# Substitutions in a minibinder against a polymer-forming cytoskeletal protein

The target was a polymer-forming cytoskeletal protein from Bacillaceae.

Target sequence: MLKGKKSEKVIDTIIGKETVIEGKIKLPTSLRVDGKIYGEVDCSGDVFIGKSGYVEPTIKAKNITIAGEVKGDIYTSEKVYIQPNGSLTGSATSKGIIVEDGGVFNGKSTIEIKDSKTTSKKKKNETTATETPASNG

Starting binder: QRRYLEAYVNFRARKIEGKKPRPVHAVEFDKDTDKGYAMLLRQRENGAWELSAEEISKEEYEALQ

Computed backbone of the complex, before any changes:
Amino acid sequence: MLKGKKSEKVIDTIIGKETVIEGKIKLPTSLRVDGKIYGEVDCSGDVFIGKSGYVEPTIKAKNITIAGEVKGDIYTSEKVYIQPNGSLTGSATSKGIIVEDGGVFNGKSTIEIKDSKTTSKKKKNETTATETPASNG
Amino acid sequence: QRRYLEAYVNFRARKIEGKKPRPVHAVEFDKDTDKGYAMLLRQRENGAWELSAEEISKEEYEALQ
């Protein structure tokens, strides 16, 4: 149990409920948003949009958790989590979207197919024929 | 090389409304490999819904048409 507990989940920045930001925020860590952001959020870690939080038009992060409201495009390297009363309108690129009871997702979902060793035609078309070994289980 | 599926989704997670959400939101088929791909909505053990993308067989693809 001690192994793997050393996640790098450091939240260095919290945008308070009364705060409104216009512009780009770029962080190497994680961010909690309880205020409003109009601009681009670019975190290497996780982004948490609290119940009072609002972000548009863009979020880039590892994981994104939404208890508040996001309007626009989100790009994740992992997953999107929409908590009760959380709302995403726009688009999401992810490895999957998890929606809890009361959550809402309305828009375009672009989801990575789990078998990363497989080459299958979808976009790009660089390797249309799959000559690689068995790609999925 | 990453593979993606795209679909427009209008999803509201509400148990009380009593209706099962649609389980399949997109499908594609690759004739060169005889493999299909589907965007699926499944319920996790904790009751949350997960929208994900995975490979399906040609037979599964045809059954969804």
């Amino acid at each position: 149990m001690l192994k793997g507990k050393k996640s790098e989940k450091v939240i260095d920045t919290i945008i308070g409920k009364e705060t409104v930001i216009e512009g780009k925020i770029k962080l190497p860590t994680s961010l909690r948003v309880d205020g409003k952001i109009y601009g681009e959020v670019d975190c290497s870690g996780d982004v948490f949009i609290g119940k009072s939080g609002y972000v548009e038009p863009t979020i880039k992060a590892k994981n994104i958790t939404i208890a508040g409201e996001v309007k626009g495009d989100i790009y994740t390297s992992e997953k999107v989590y929409i908590q009760p009363n959380g709302s995403l309108t726009g688009s999401a690129t992810s490895k999957g979207i998890i929606v809890e009871d009361g959550g809402v997702f309305n828009g375009k979902s672009t989801i990575e197919i789990k078998d990363s060793k497989t080459t299958s035609k979808k976009k790009k078309n660089e390797t249309t024929a799959t000559e690689t070994p068995a790609s999925n289980g | 090389q990453r593979r993606y599926l795209e679909a427009y989704v209008n999803f509201r997670a509400r148990k009380i409304e009593g209706k099962k959400p649609r389980p399949v939101h997109a499908v594609e088929f690759d004739k060169d490999t005889d493999k299909g791909y589907a965007m699926l909505l499944r319920q996790r053990e904790n009751g949350a819904w997960e929208l994900s993308a995975e490979e399906i067989s040609k037979e599964e693809y045809e059954a969804l048409q």

All structures and effects on binding were computed, and none was measured.

## Binder strands 1 and 4 and neighboring positions

Introduced into the starting binder, the initial template, Y4F/E28L/S52Y was a large setback for predicted binding. Binder Tyr4 had rested against target Thr110, Ile111 and Glu112, Ser52 had grazed Ile111, and Glu28 had made no consistent contact. The mutant could not be placed reliably, leaving the cause unresolved.

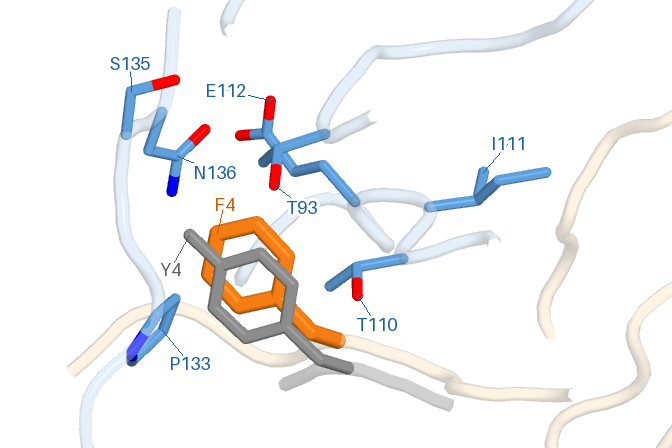
Y4F near target Thr110, Ile111 and Glu112, with the old side chain gray, the new one orange and target residues blue. Each close-up shows one of several predicted models, with close polar atoms joined by dashes; only those that persist from model to model count as bonds in the text.

The Y4I/S52R/E55Y mutant was predicted to bind less avidly than the template. Binder Ile4 only brushed the residues that Tyr4 had covered, and Arg52 remained marginal. Tyr55 gained contacts with target Ile113 and Asp115, but these may not have offset the loss of the broad ring at position 4.

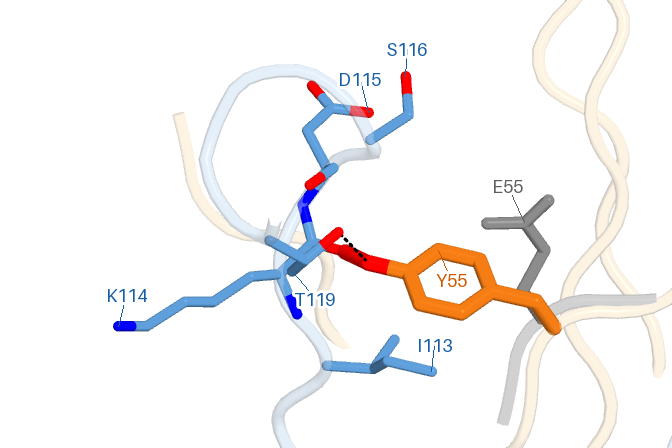
E55Y near target Ile113 and Asp115, with the old binder overlaid on the new pose.

With A7I, the binder was expected to engage the target far less readily. Binder Ala7 had formed a backbone hydrogen bond with target Ser109, and the mutant yielded no dependable pose. A larger side chain may be hard to accommodate where these strands meet.

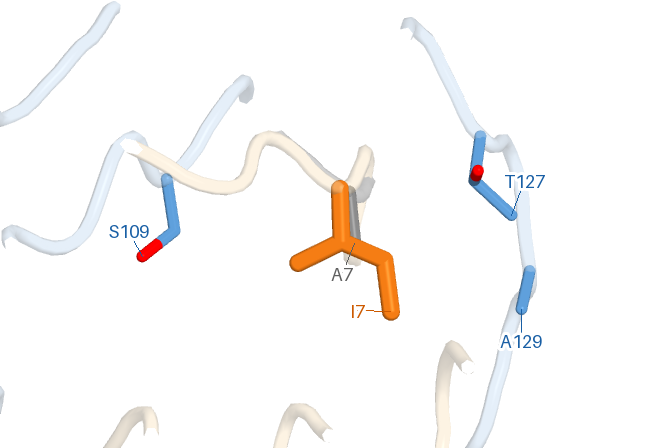
A7I near target Ser109, Thr127 and Ala129.

Judged against the template, R14Q/K35D/L51I conferred diminished predicted binding. Binder Ile51 kept the contacts of Leu51 with target Ile97 and Ile111, Gln14 stayed peripheral, and Asp35 gained a salt bridge with target Lys117. The pose shifted, but the contacts did not explain the decline.

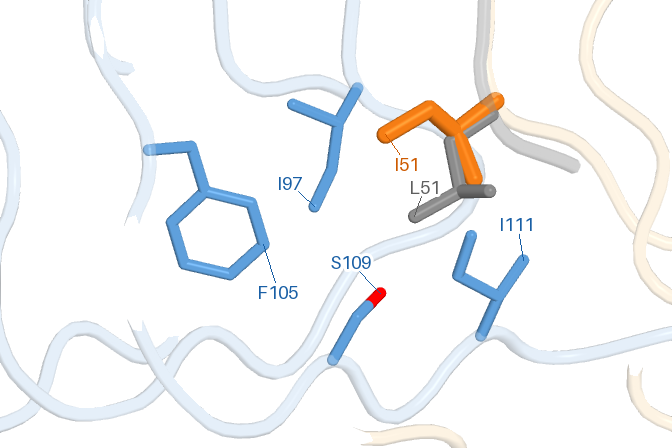
L51I near target Ile97 and Ile111.

Y4F/R12K/P21V improved predicted binding and became the template. Binder Phe4 covered target Thr110 through Glu112 as tyrosine had, Lys12 replaced arginine against target Val104, and position 21 still lacked a stable partner. The pose moved, and no single substitution could be credited. The tyrosine hydroxyl appeared dispensable, which implicated E28L or S52Y in the first mutant's decline.

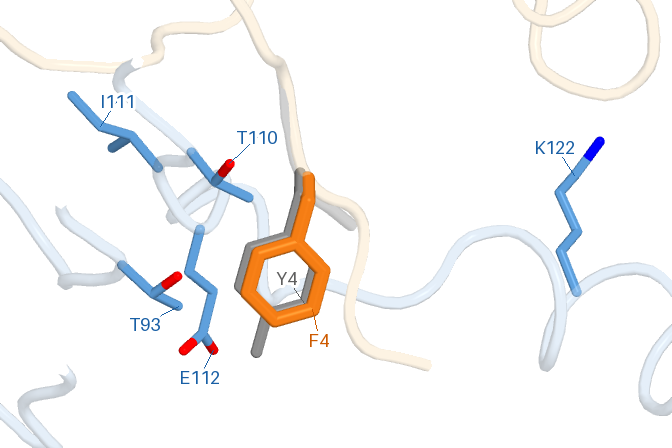
Y4F near target Thr110, Ile111 and Glu112.

## Binder strands 1 and 2

The A13I mutant was predicted to bind far less avidly than the template. Binder Ala13 had lain against target Val99 and paired its backbone with Gly102 and Gly103. Ile13 lost the Gly103 bond as the pose shifted, suggesting that its branched side chain kept the backbones apart at this glycine-rich turn.

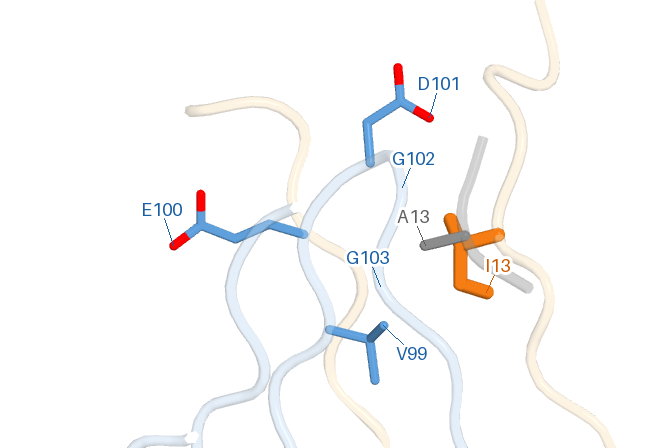
A13I near target Val99, Gly102 and Gly103.

Carrying P23Y, the binder was expected to engage the target more readily, and this mutant became the template. Binder Pro23 had made no lasting contact, whereas Tyr23 lay along target Glu131, Thr132 and Pro133 and hydrogen-bonded to the Thr132 backbone. Its ring probably gave the target's C-terminal tail a surface to settle on. In the shifted pose, binder Ala53 also paired with target Lys114.

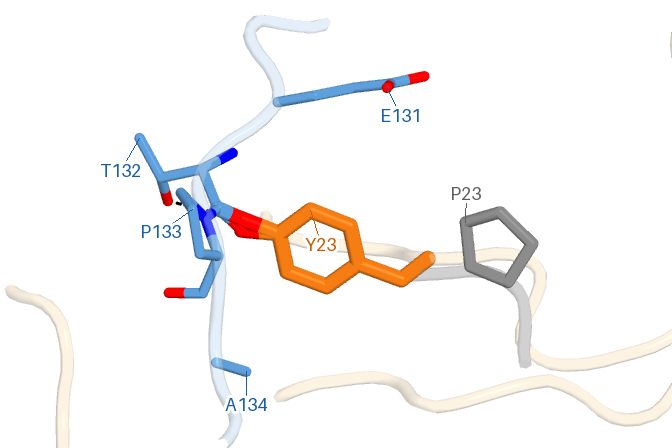
P23Y near target Glu131, Thr132 and Pro133, with the old binder overlaid on the new pose.

Relative to the template, F11M/Y23Q greatly diminished predicted binding. Binder Met11 retained the contacts of Phe11 with target Val99 and Phe105 and added a hydrogen bond to Asn106, while Gln23 lost hold of the tail. This was consistent with a useful ring at position 23, although removing the Phe11 ring may also have contributed.

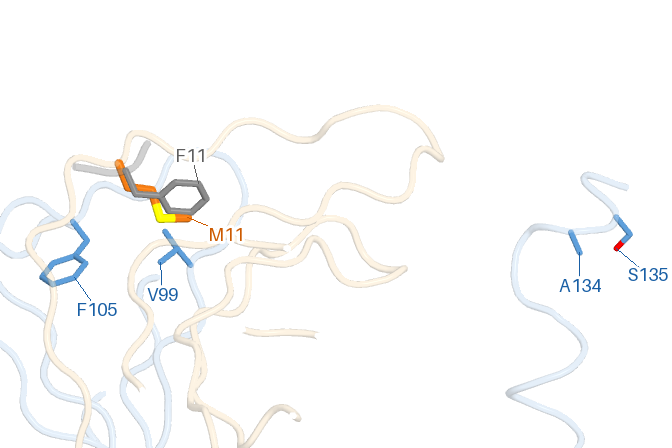
F11M near target Val99 and Phe105.

## The paired strands around target Val99 and Ser109

Introduced into the template, A7Y/K12S/W49L was a major setback for predicted binding. Binder Tyr7 and Leu49 kept their backbone bonds with target Ser109 and Val99, respectively, but Ser12 no longer reached Val104. The pose shifted, and binder Lys15 lost its hydrogen bond to target Asp101. Bulk at position 7 was again suspect, though its effect was not isolated.

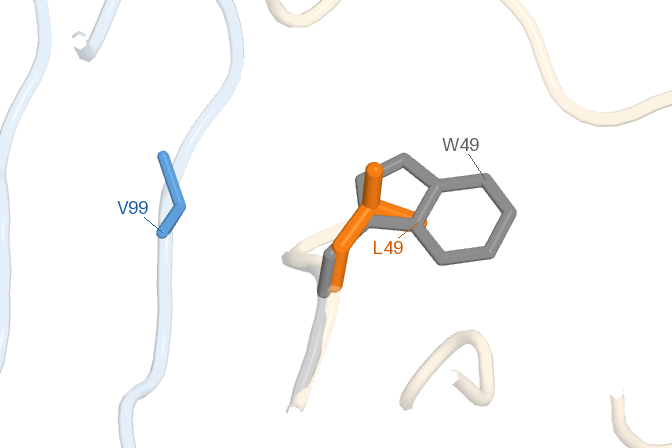
W49L near target Val99, with the old binder overlaid on the new pose.

The W49I mutant was predicted to bind much less avidly than the template. Binder Ile49 paired with the backbone of target Val99 just as Trp49 had, so the contacts did not account for the loss. The large indole may support the binder's own structure at this strand edge.

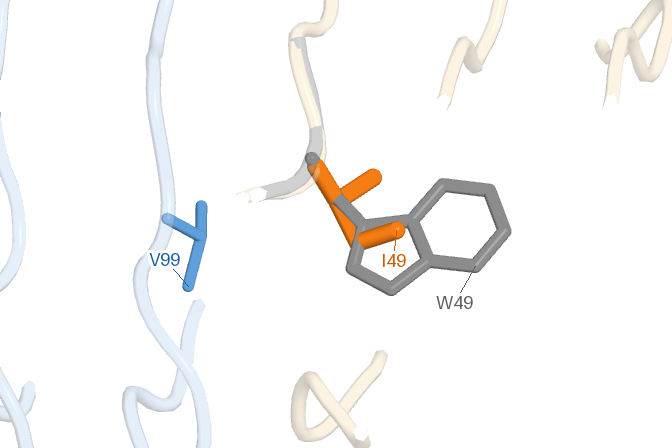
W49I near target Val99, with the old binder overlaid on the new pose.

## The region of target Ile113 and the tail

With E55S, the binder was expected to engage the target about as before, and the template was retained. Glutamate and serine at binder position 55 both only skimmed target Ile113 and Lys114, suggesting that the charge contributed little in this pose.

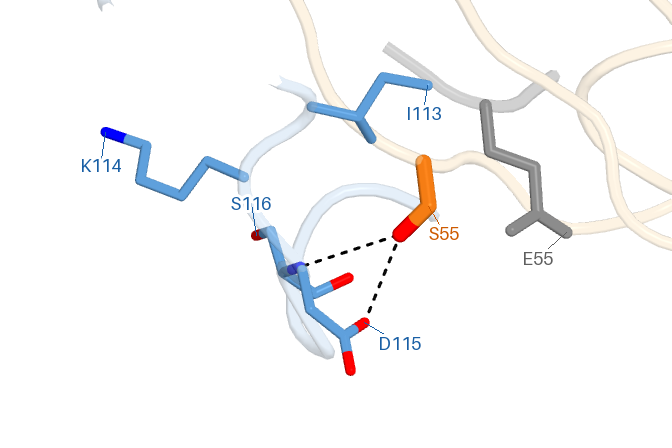
E55S near target Ile113 and Lys114.

Judged against the template, R3Y sharply diminished predicted binding. Binder Tyr3 preserved the backbone bond and packing of Arg3 with target Ile113. However, the pose shifted, separating binder Phe4 from target Ile111 and breaking the Ala53 bond to target Lys114. The rigid ring may have disturbed this end of the interface more than flexible arginine did.

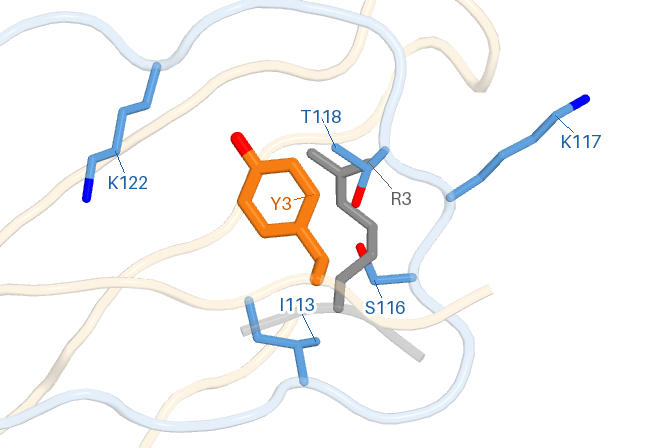
R3Y near target Ile113, Ser116 and Lys117, with the old binder overlaid on the new pose.

S57E/A63E was an improvement for predicted binding and became the template. Binder Glu57 reached target Thr119, whereas Ser57 had lacked a partner, and helical position 63 remained without one. Binder Lys20 and Arg22 gained backbone bonds with target Thr127, and Arg22 met Lys122, although the Ala53 bond to Lys114 was lost. Added negative charge may have suited this lysine-rich stretch of the target, but neither substitution was tested alone.

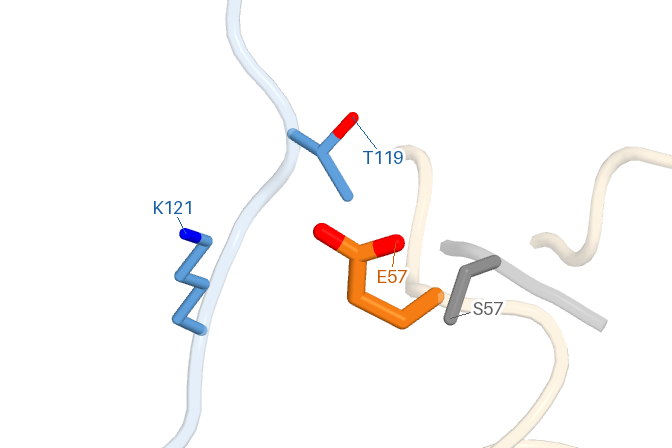
S57E near target Thr119 and Lys121, with the old binder overlaid on the new pose.

The L5V/R14T/M39Y mutant was predicted to bind less avidly than the template. Binder Val5 kept the contacts of Leu5 with target Ile111 and Ile113, and Thr14 remained peripheral. Tyr39, like methionine, lay against target Ser109 and Ile111, and it added a hydrogen bond to Ser109. The pose nevertheless moved, costing the bonds from binder Glu6 to target Thr110 and from Lys20 to Thr127. Altered side-chain shapes beside Ile111 may have been responsible.

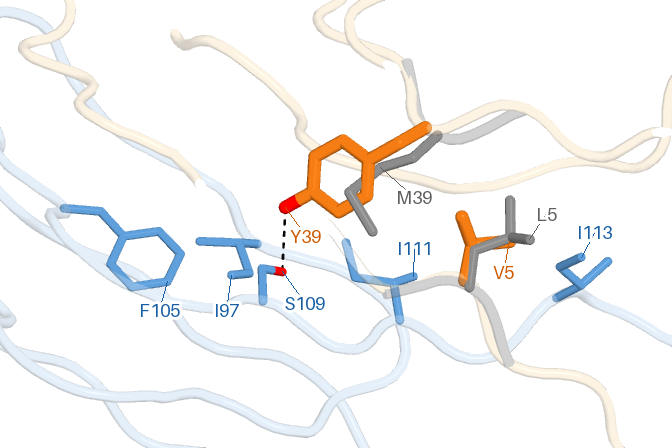
L5V and M39Y near target Ser109, Ile111 and Ile113.

Bearing L5N/R22I/E54M, the binder was expected to engage the target far less readily. Binder Arg22 had contacted target Lys122, Glu126 and Thr128 and paired with Thr127 and Ala129, all of which Ile22 lost. Met54 gave up the hydrogen bond of Glu54 to target Ser120, and Tyr23 lost part of its contact. Release of the tail was a plausible cause, although Asn5, which kept its contacts, also placed a polar amide against hydrophobic target Ile113.

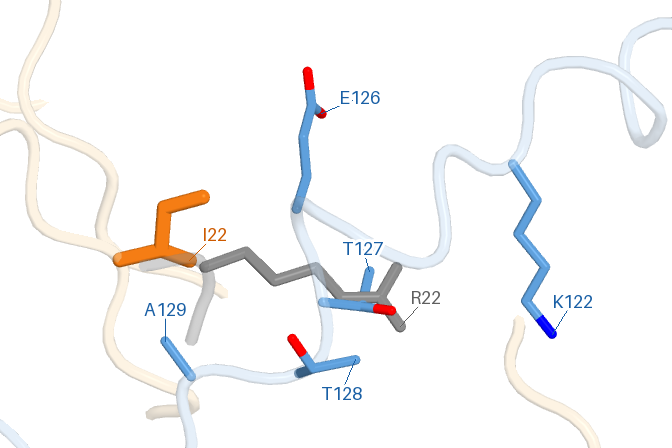
R22I near target Lys122 and Glu126 through Ala129.

## Binder strand 4 opposite target Val99

Compared with the template, W49M greatly diminished predicted binding. The backbone bond to target Val99 again survived, but binder Lys20 and Arg22 lost their pairing with target Thr127. Leucine (in combination), isoleucine and methionine had all fared much worse than tryptophan while keeping the local bond, suggesting an indirect structural role that smaller hydrophobic residues could not fill.

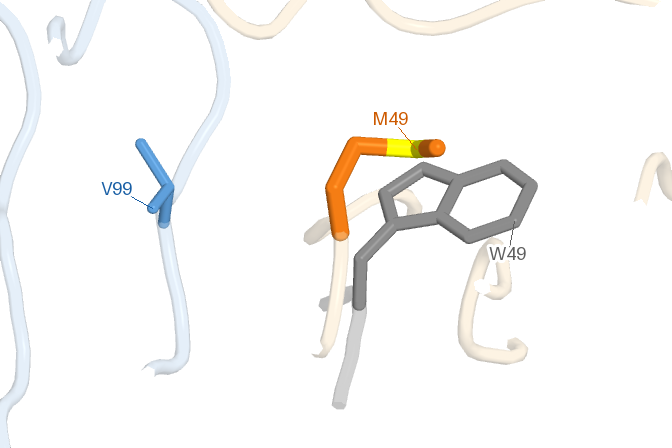
W49M near target Val99.

## The interface as a whole

The best design carried Y4F/R12K/P21V/P23Y/S57E/A63E. It was predicted to bind far better than the starting binder, with a confidently modelled interface.

Final binder: QRRFLEAYVNFKARKIEGKKVRYVHAVEFDKDTDKGYAMLLRQRENGAWELSAEEIEKEEYEELQ

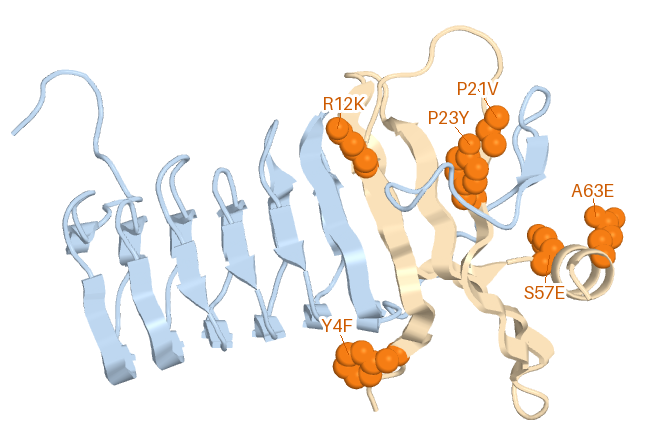
The final complex, with the target pale blue, the binder pale orange and the substituted side chains as orange spheres.

The predictions favored backbone pairing along two target segments: binder residues 3 to 13 with target Gly102 through Ile113, and binder Trp49 and Leu51 with target Val99 and Ile97. Preferred side chains were an aromatic ring at binder position 4, small alanines at 7 and 13, arginine at 3 and tryptophan at 49. Hydrophobic Leu5, Phe11, Met39 and Leu51 covered target Ile97, Val99, Ile111 and Ile113, and Lys12 covered Val104, although these positions were varied only in combinations.

Further predicted gains accompanied capture of the target's tail, with tyrosine at binder position 23 the best-supported substitution. Arg22, Glu54 and Glu57 also held this polar region in the model. The predictions disfavored bulk at positions 7 and 13, tyrosine at 3, smaller hydrophobic residues at 49, and combinations that released the tail. An added salt bridge or hydrogen bond did not by itself ensure better predicted binding.